Designing a nanobody against an acyl carrier protein

The target is an acyl carrier protein from Actinomycetes.

Target sequence: MSRNEGNGDFDVNEEELRRSIASGDLEERKRLLQETIRTHAAALLSLSSIDEDSNFLELGLNSLSAIELTKNLMKITDMEIPLVTIVDHPTPAQLASHLAEEYDRASEGVTQ

Starting nanobody, numbered sequentially along the chain: EVQLVESGGGLVQAGGSLRLSCVASGITISNDYMAWYRQPPGNERDWVATIFEKYTLYADSVKGRFTVSRDNAKNTLYLQMNSLEPEDTATYYCWDADNKIWGQGTLVTVSS

A model of the two together, with the target as the first chain:
């Protein structure tokens, strides 16, 4: 079944972001993911903004907020994002680079 | 002088609609990272929606009901609020992250 049958799982107003992440090259994917991560992490930390090199774990992102961050990113990317990914890449720039590279591998259909 | 000025707040019954405006002067906002925040009475300021370039993101509590948009010719950011609920009662603020400025806020009161 299509993922659109999950009523309320997809916001039509965010569809352009999903499409641009899917169709962009690696650098565009990194840029869009970085802005998305910055937006959600700042909101979860109750800040108006965070820098791309700010460590959101040091800024106080807790386990529940980290899970919420992964849920938001999975909606945009359709990727599985385990919590350990947040812990291993705790800045917007690091996490965006990692996810963009993972997206690129998955989209190329590169399997053994 | 650089300013963001919100307007359009007021008293509305639950289920109603309002459109907030944020007019910028002294800067051009056409591609800025901008957001709406709201501060419910006695509570902290919460993120509502963000626009950057053609992309929009929303807090889960407002998805499907609120729409952020921008009119570059009028140098104005909008928030269309539909299906308003009493918990939407707050002072709504416009934020420009690129210029690091807040507007003065506009009060929205939703009565049951």
């Amino acid at each position: 079944m299509s993922r659109n049958e999950g009523n309320g799982d997809f916001d039509v107003n965010e569809e352009e972001l999903r499409r641009s992440i899917a169709s962009g090259d690696l650098e565009e994917r990194k840029r869009l993911l970085q802005e998305t991560i910055r937006t959600h992490a700042a909101a979860l930390l109750s800040l108006s903004s965070i820098d791309e090199d700010s460590n959101f774990l040091e800024l106080g992102l807790n386990s529940l907020s980290a899970i919420e961050l992964t849920k938001n990113l999975m909606k945009i990317t359709d990727m599985e994002i385990p919590l350990v990914t947040i812990v291993d890449h705790p800045t917007p720039a690091q996490l965006a680079s990692h996810l963009a590279e993972e997206y690129d591998r998955a989209s190329e259909g590169v399997t053994q | 002088e650089v300013q963001l000025v919100e307007s359009g707040g007021g008293l509305v019954q639950a289920g109603g609609s309002l459109r907030l405006s944020c007019v910028a002067s002294g800067i051009t906002i056409s591609n800025d990272y901008m957001a709406w925040y709201r501060q419910p009475p006695g509570n902290e300021r919460d993120w509502v929606a963000t626009i950057f370039e053609k992309y929009t993101l929303y807090a889960d509590s407002v998805k499907g009901r609120f729409t952020v948009s921008r009119d570059n010719a009028k140098n104005t950011l909008y928030l269309q609020m539909n299906s308003l609920e009493p918990e939407d009662t707050a002072t709504y603020y416009c934020w420009d992250a690129d210029n690091k400025i807040w507007g003065q806020g506009t009060l929205v009161t939703v009565s049951s």

Nothing here comes from a binding experiment; every structure and outcome is predicted.

In the binder's CDR2 loop, Lys54 forms a salt bridge with target Glu16, Leu57 rests on target Glu14, Leu17, Thr36 and Thr39, and Tyr58 contacts target Asn13 and Glu14. Can the Lys54→Leu + Leu57→Met + Tyr58→Leu variant out-bind the parent sequence, here the starting design?

Result: No, predicted binding falls far short, with no reliable pose. Losing the salt bridge may contribute, but the mutations cannot be separated. The parent stays.

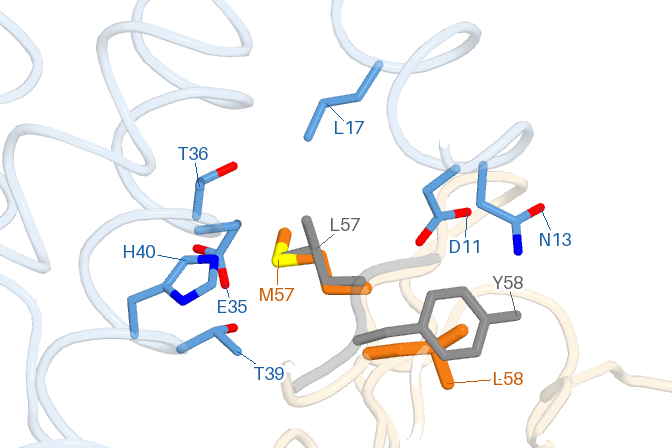
Leu57→Met and Tyr58→Leu near target Asn13, Leu17 and Thr39, with old side chains gray, new ones orange and target residues blue. Only one of the repeated predictions is pictured each time, with dashes for its possible hydrogen bonds; only those that persist from model to model count as bonds in the text.

Binder Tyr33, in CDR1, hydrogen-bonds to target Thr39. Binder Tyr55 lies against target Glu16, Leu17, Ser20 and Leu32, hydrogen-bonding to Ser20, while binder Thr56 bonds to the target's Asn13 backbone. Claim: Tyr33→Val + Tyr55→Phe + Thr56→Ile makes a better binder. Agree or disagree?

Result: Agree, predicted binding improves, and this variant becomes the parent. Val33 meets target Glu35, Phe55 keeps the ring's packing, and Ile56 only grazes target Asn13 and Glu14. The three hydrogen bonds disappear, as do contacts from binder Leu57 to target Leu17 and binder Tyr58 to target Glu14. The contacts do not explain the gain, and no single mutation can be credited.

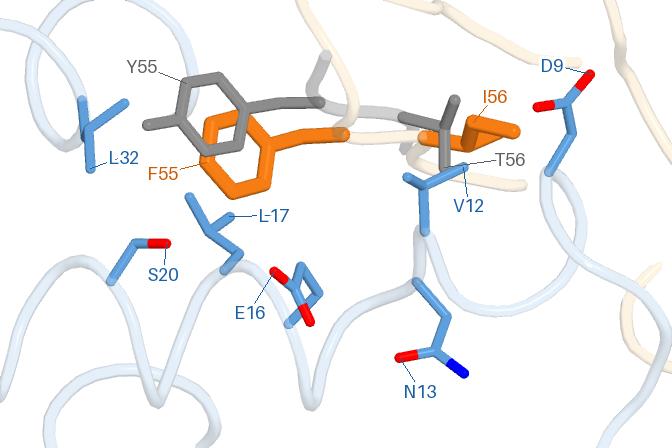
Tyr55→Phe and Thr56→Ile beside target Asn13, Glu16, Leu17, Ser20 and Leu32.

Binder Ile56 only brushes target Asn13 and Glu14. Does binding rise after Ile56→Asp?

Result: No, predicted binding falls sharply, so Ile56 stays. Asp56 gains a salt bridge to target Arg3 and packs against target Asn13, and binder Tyr37 settles against target Ser48. These added contacts leave the loss unexplained, though a negative charge may be unwelcome near this acidic stretch of the target.

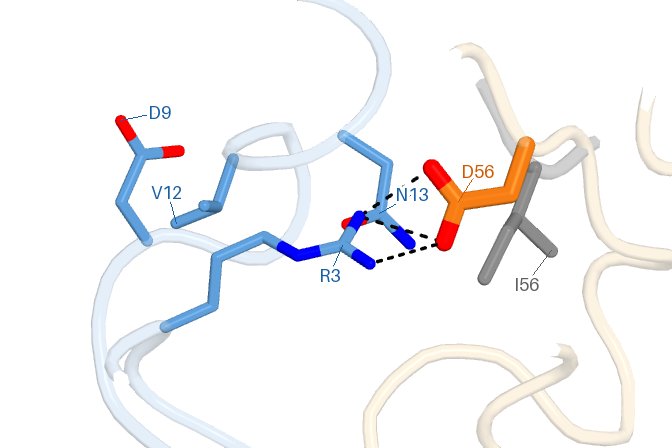
Ile56→Asp with target Arg3, Asp9, Val12 and Asn13.

Binder Val33 touches target Glu35, Phe55 covers the target's Leu17 and Leu32 patch, and Ile56 skims target Asn13. Can Val33→Lys + Phe55→Lys + Ile56→Phe out-bind the parent?

Result: No, it is predicted to bind far worse and finds no dependable pose, so it is dropped. Lysine probably suits the leucine patch poorly, although the other mutations may share the blame.

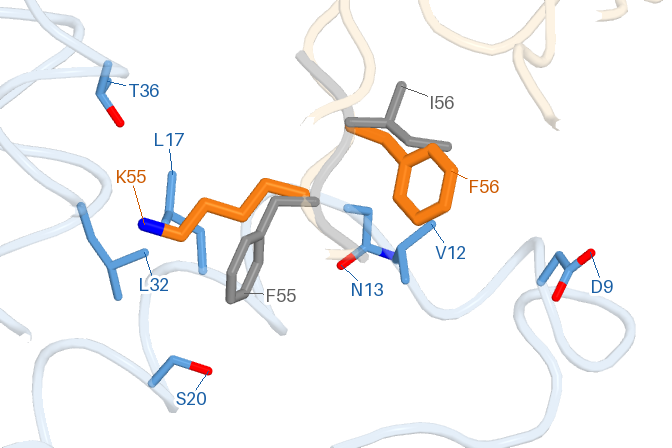
Phe55→Lys and Ile56→Phe, overlaid on the parent's pose near target Asn13, Leu17 and Leu32.

Binder Ala97, in CDR3, makes no lasting contact with the target. Claim: Ala97→Asp makes a better binder. Agree or disagree?

Result: Agree, modelled binding improves, and Asp97 joins the parent sequence. It forms a salt bridge with target Arg38 and a hydrogen bond with target Ser49, which binder Lys100 now also bonds to. These links apparently outweigh two like-charge pairings: Asp97 near target Glu35, and Lys100 near target Arg38.

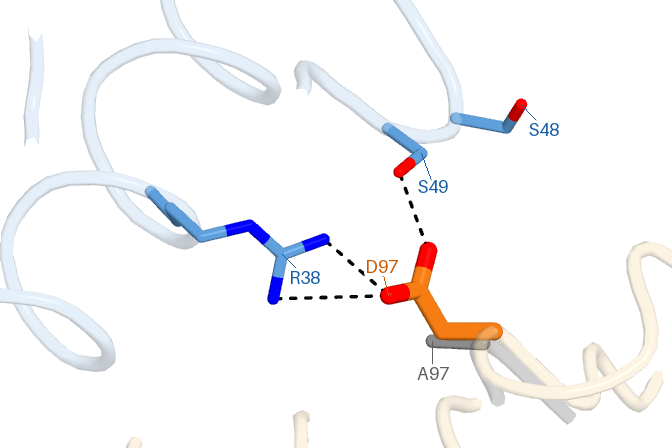
Ala97→Asp with target Arg38, Ser48 and Ser49.

Binder Lys54 pairs with target Glu16, Leu57 sits on target Thr36 and Thr39, and Asp97 pairs with target Arg38. Does binding rise after Lys54→Arg + Leu57→Glu + Asp97→Asn?

Result: No, computed binding drops steeply and no trustworthy pose emerges. Asn97 cannot form a salt bridge, and Glu57 puts a charge where a nonpolar side chain packed; either could matter. The parent is kept.

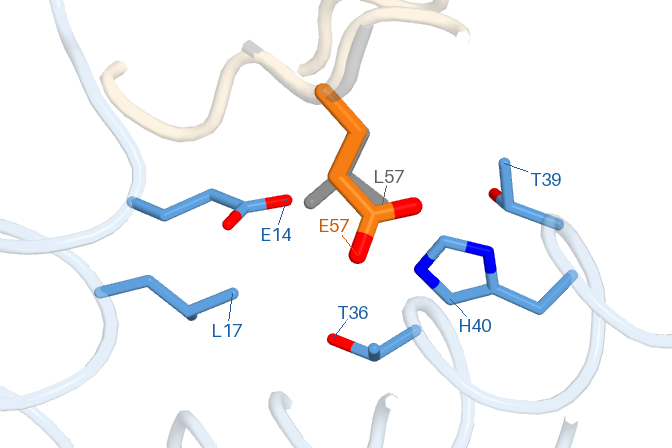
Leu57→Glu, overlaid on the parent's pose near target Leu17, Thr36 and Thr39.

Binder Phe55 lies against target Glu16, Leu17, Ser20 and Leu32. Can Phe55→Gln out-bind the parent?

Result: No, it falls far short in the prediction, without a credible pose, and is set aside. Glutamine can hydrogen-bond, but its flexible chain probably cannot replace a flat ring's packing.

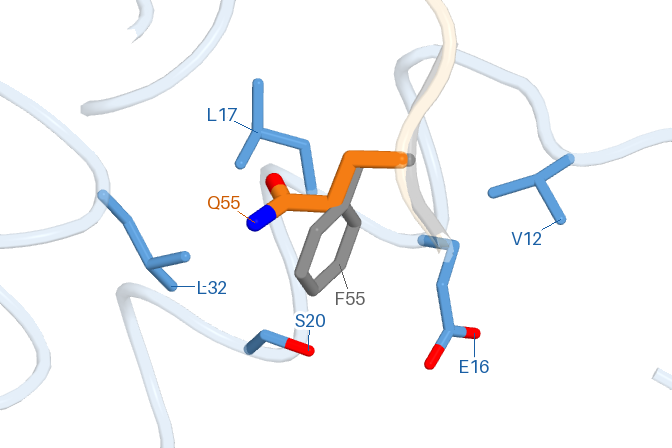
Phe55→Gln, overlaid on the parent's pose near target Glu16, Leu17, Ser20 and Leu32.

Binder Phe55 therefore still covers that patch. Claim: Phe55→His makes a better binder. Agree or disagree?

Result: Agree, predicted binding improves, and His55 is carried forward. It packs against target Glu16 and Leu17 and hydrogen-bonds to target Ser20, while giving up target Leu32. A compact ring with a polar edge seems to suit this partly polar surface. The hydrogen bond alone may not be the reason, since Tyr55 also made one.

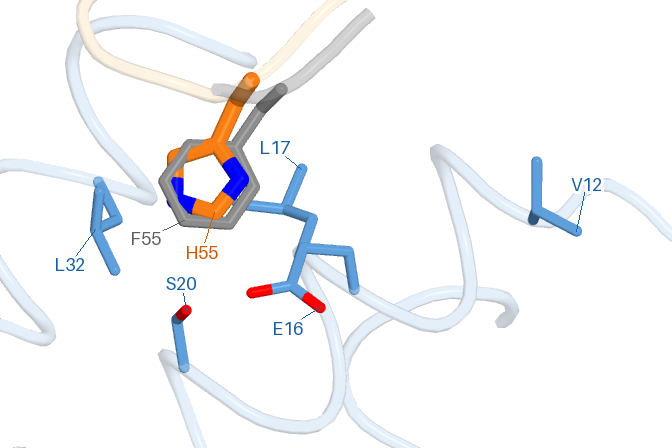
Phe55→His with target Glu16, Leu17, Ser20 and Leu32.

Binder Asp97 links to target Arg38 and Ser49, close to target Glu35. Does binding rise after Asp97→Pro?

Result: No, predicted binding falls heavily, with no settled pose, so Asp97 stays. Proline cannot make either link. Since alanine held a pose without them, proline may also distort the CDR3 backbone.

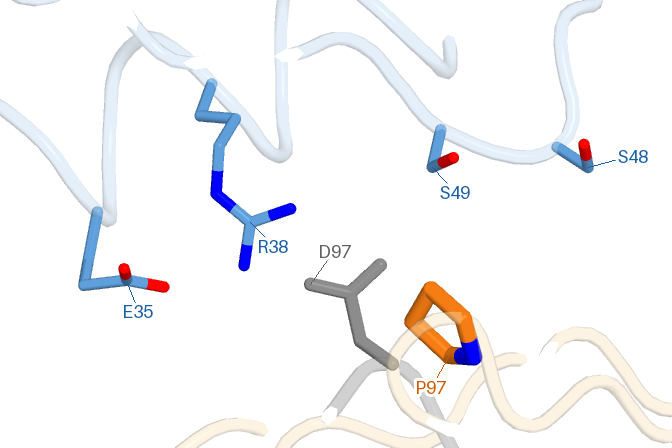
Asp97→Pro near target Glu35, Arg38, Ser48 and Ser49.

Binder His55 bonds to target Ser20, while binder Asp97 and Lys100 both bond to target Ser49 and lie near target Arg38. Can His55→Arg + Asp97→Ile + Lys100→Asp out-bind the parent?

Result: No, modelled binding is far weaker and the pose is uncertain. The variant removes both the ring at 55 and the carboxylate at 97, and any benefit of Asp100 near target Arg38 cannot be judged. The parent stands.

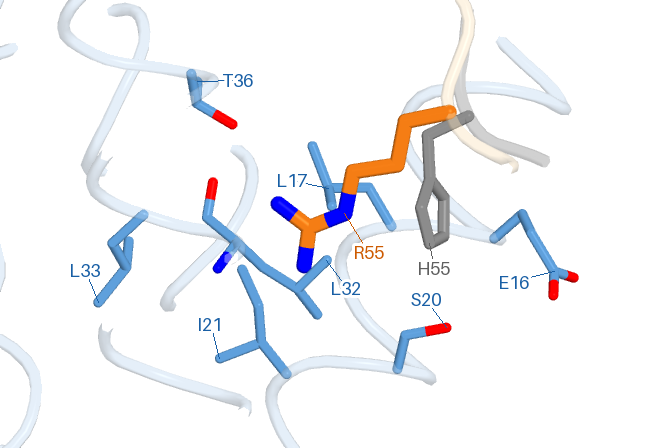
His55→Arg, overlaid on the parent's pose near target Glu16, Leu17, Ser20 and Leu32.

Binder Glu53, in CDR2, forms a salt bridge with target Arg31. Claim: Glu53→Leu makes a better binder. Agree or disagree?

Result: Disagree; it is predicted to bind far worse, with no reliable placement. Leucine cannot pair with arginine, which suggests this salt bridge is an important anchor. Glu53 is retained.

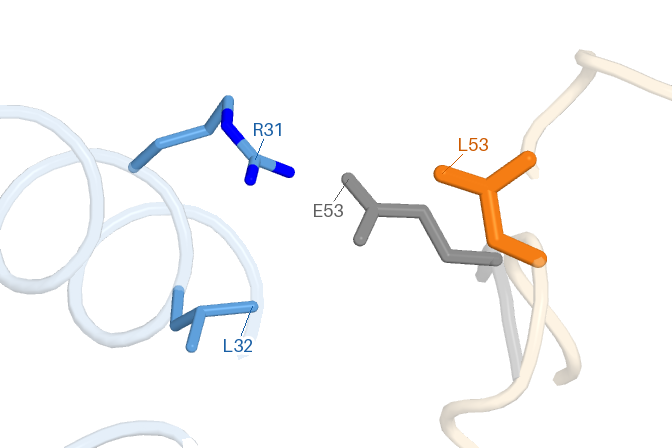
Glu53→Leu, overlaid on the parent's pose beside target Arg31 and Leu32.

Binder Thr50, in CDR2, rests against target Thr39. Does binding rise after Thr50→Met?

Result: No, computed binding falls a long way and no convincing pose is found. The longer methionine probably lacks room against the target helix. Thr50 remains.

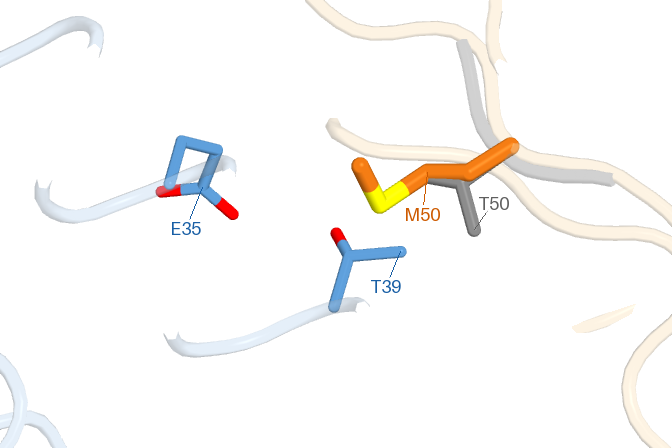
Thr50→Met, overlaid on the parent's pose near target Glu35 and Thr39.

Binder Trp95, in CDR3, packs against the target's loop residue Ser48 and hydrogen-bonds to its backbone. Can Trp95→Arg out-bind the parent?

Result: No, its predicted binding falls short, so Trp95 stays. Arg95 still touches target Ser48 and bonds to target Ser49, and binder Phe52 gains contact with target Leu32. However, the backbone bond is gone, along with binder Lys100's bond to Ser49. The rigid indole probably holds this loop better.

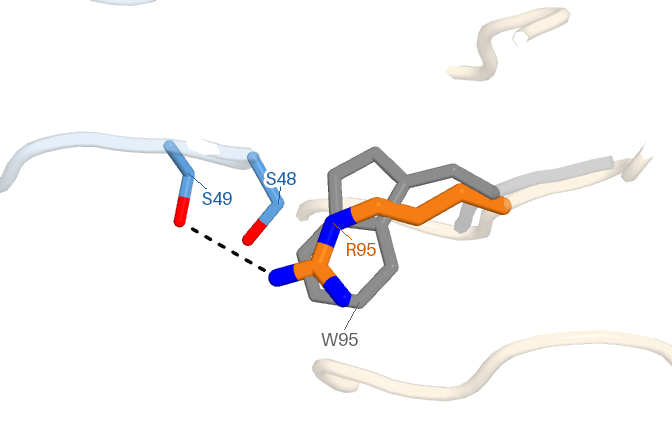
Trp95→Arg with target Ser48 and Ser49.

Binder Val33 and Phe52 both lean on target Glu35, and binder Asp97 pairs with target Arg38. Claim: Val33→Asn + Phe52→Tyr + Asp97→Arg makes a better binder. Agree or disagree?

Result: Disagree; predicted binding is much poorer, and the parent is kept. The nanobody docks differently, with Asn33 bonding to target Ser20, Tyr52 against target Leu17, and Arg97 reaching target Ser20, Ser23 and Glu28. Repulsion between Arg97 and target Arg38 may disfavor the earlier pose, though this variant does not isolate that effect.

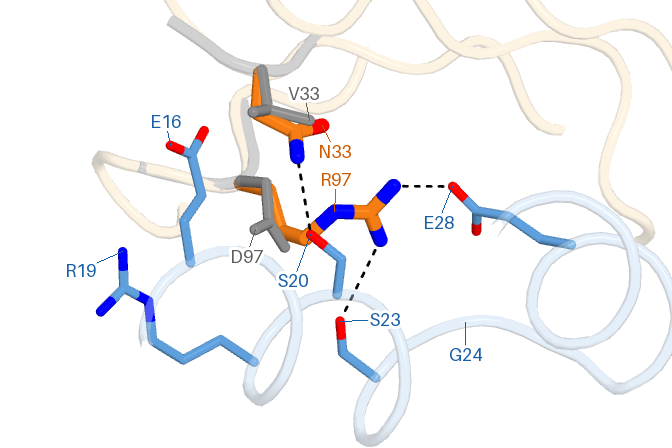
Asp97→Arg and Val33→Asn near target Ser20, Ser23 and Glu28, with the parent overlaid on the variant's pose.

Binder His55 rests on target Glu16 and Leu17 and bonds to target Ser20. Does binding rise after His55→Val?

Result: No, predicted binding falls sharply, leaving no dependable pose. Valine is probably too short to cover the patch, and it cannot replace the hydrogen bond. His55 stays.

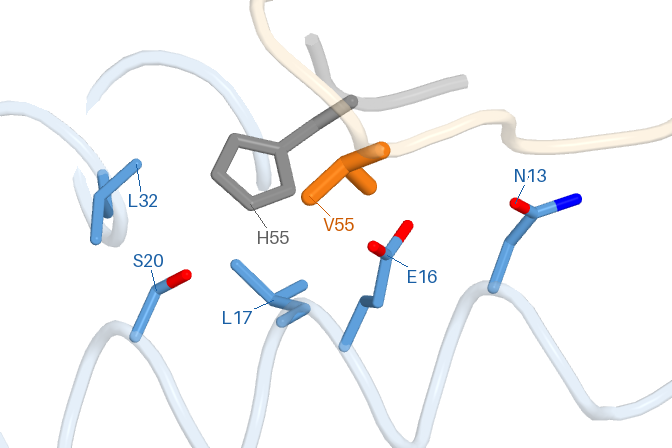
His55→Val near target Glu16, Leu17, Ser20 and Leu32.

Binder Phe52 contacts target Glu35, Lys54 pairs with target Glu16, and His55 bonds to target Ser20. Can Phe52→Leu + Lys54→Arg + His55→Leu out-bind the parent?

Result: No, it is modelled to bind far more weakly, with no clear pose, and is discarded. The positive charge survives but two rings are removed, so lost packing is a plausible cause.

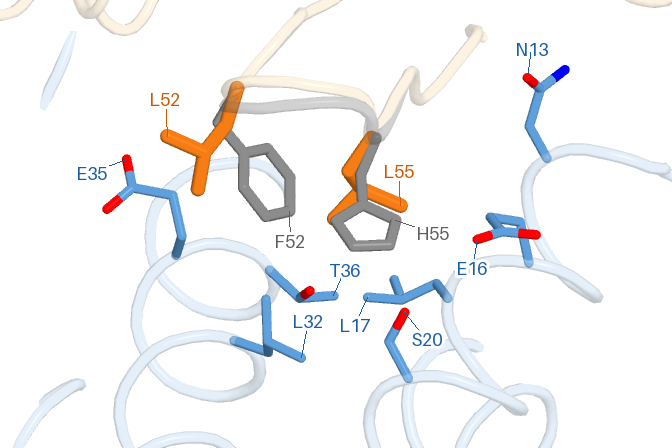
His55→Leu and Phe52→Leu, overlaid on the parent's pose near target Leu17, Ser20 and Glu35.

Binder Thr50 touches target Thr39, Phe52 touches target Glu35, and His55 sits on target Glu16 and Leu17. Claim: Thr50→Pro + Phe52→Leu + His55→Phe makes a better binder. Agree or disagree?

Result: Disagree; predicted binding is far worse and the pose is unresolved, so the parent stays. Phe55 supported a pose earlier, which points toward Pro50 disturbing the strand, Leu52 losing packing, or both.

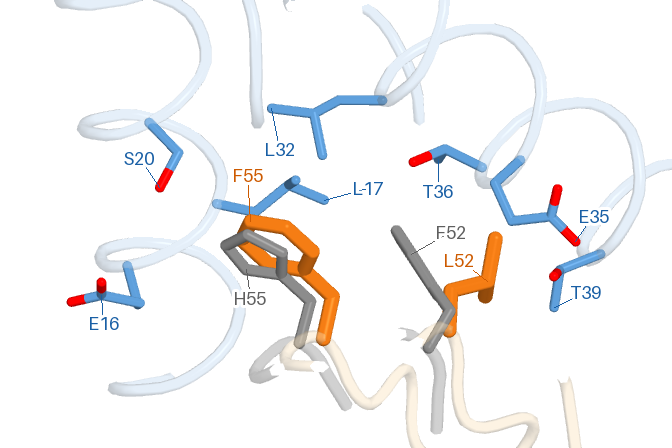
His55→Phe and Phe52→Leu, overlaid on the parent's pose near target Leu17, Glu35 and Thr39.

The best design differs from the start by Tyr33→Val + Tyr55→His + Thr56→Ile + Ala97→Asp. It is predicted to bind far better, with a confidently modelled interface.

Final sequence: EVQLVESGGGLVQAGGSLRLSCVASGITISNDVMAWYRQPPGNERDWVATIFEKHILYADSVKGRFTVSRDNAKNTLYLQMNSLEPEDTATYYCWDDDNKIWGQGTLVTVSS

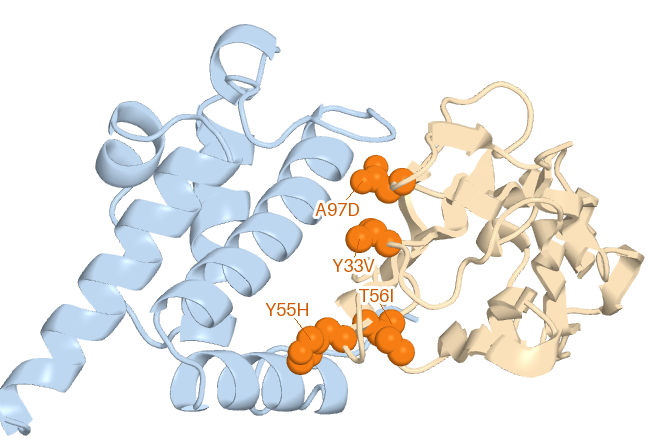
The final complex, with the target pale blue, the binder pale orange and side chains that differ from the start as orange spheres.

Against this target, the predictions favor a CDR2 fitted closely to the helices. That means an aromatic ring at binder position 55, preferably histidine, over target Leu17 and Ser20, a small side chain such as Thr50 against target Thr39, and an acid at 53 for target Arg31. In CDR3, they favor aspartate at 97 for target Arg38 and Ser49, and tryptophan at 95 for target Ser48.

Binder Val33, Phe52, Lys54 and Leu57 also carry contacts but were changed only in combinations, so their requirements are less certain. Framework Tyr37, Trp47, Lys63 and Trp102 contribute to the modelled interface and were never varied. The predictions argue against replacing the ring at 55 with a non-aromatic side chain, lengthening 50, removing the charge at 53, or placing aspartate at 56, arginine at 95 or proline at 97.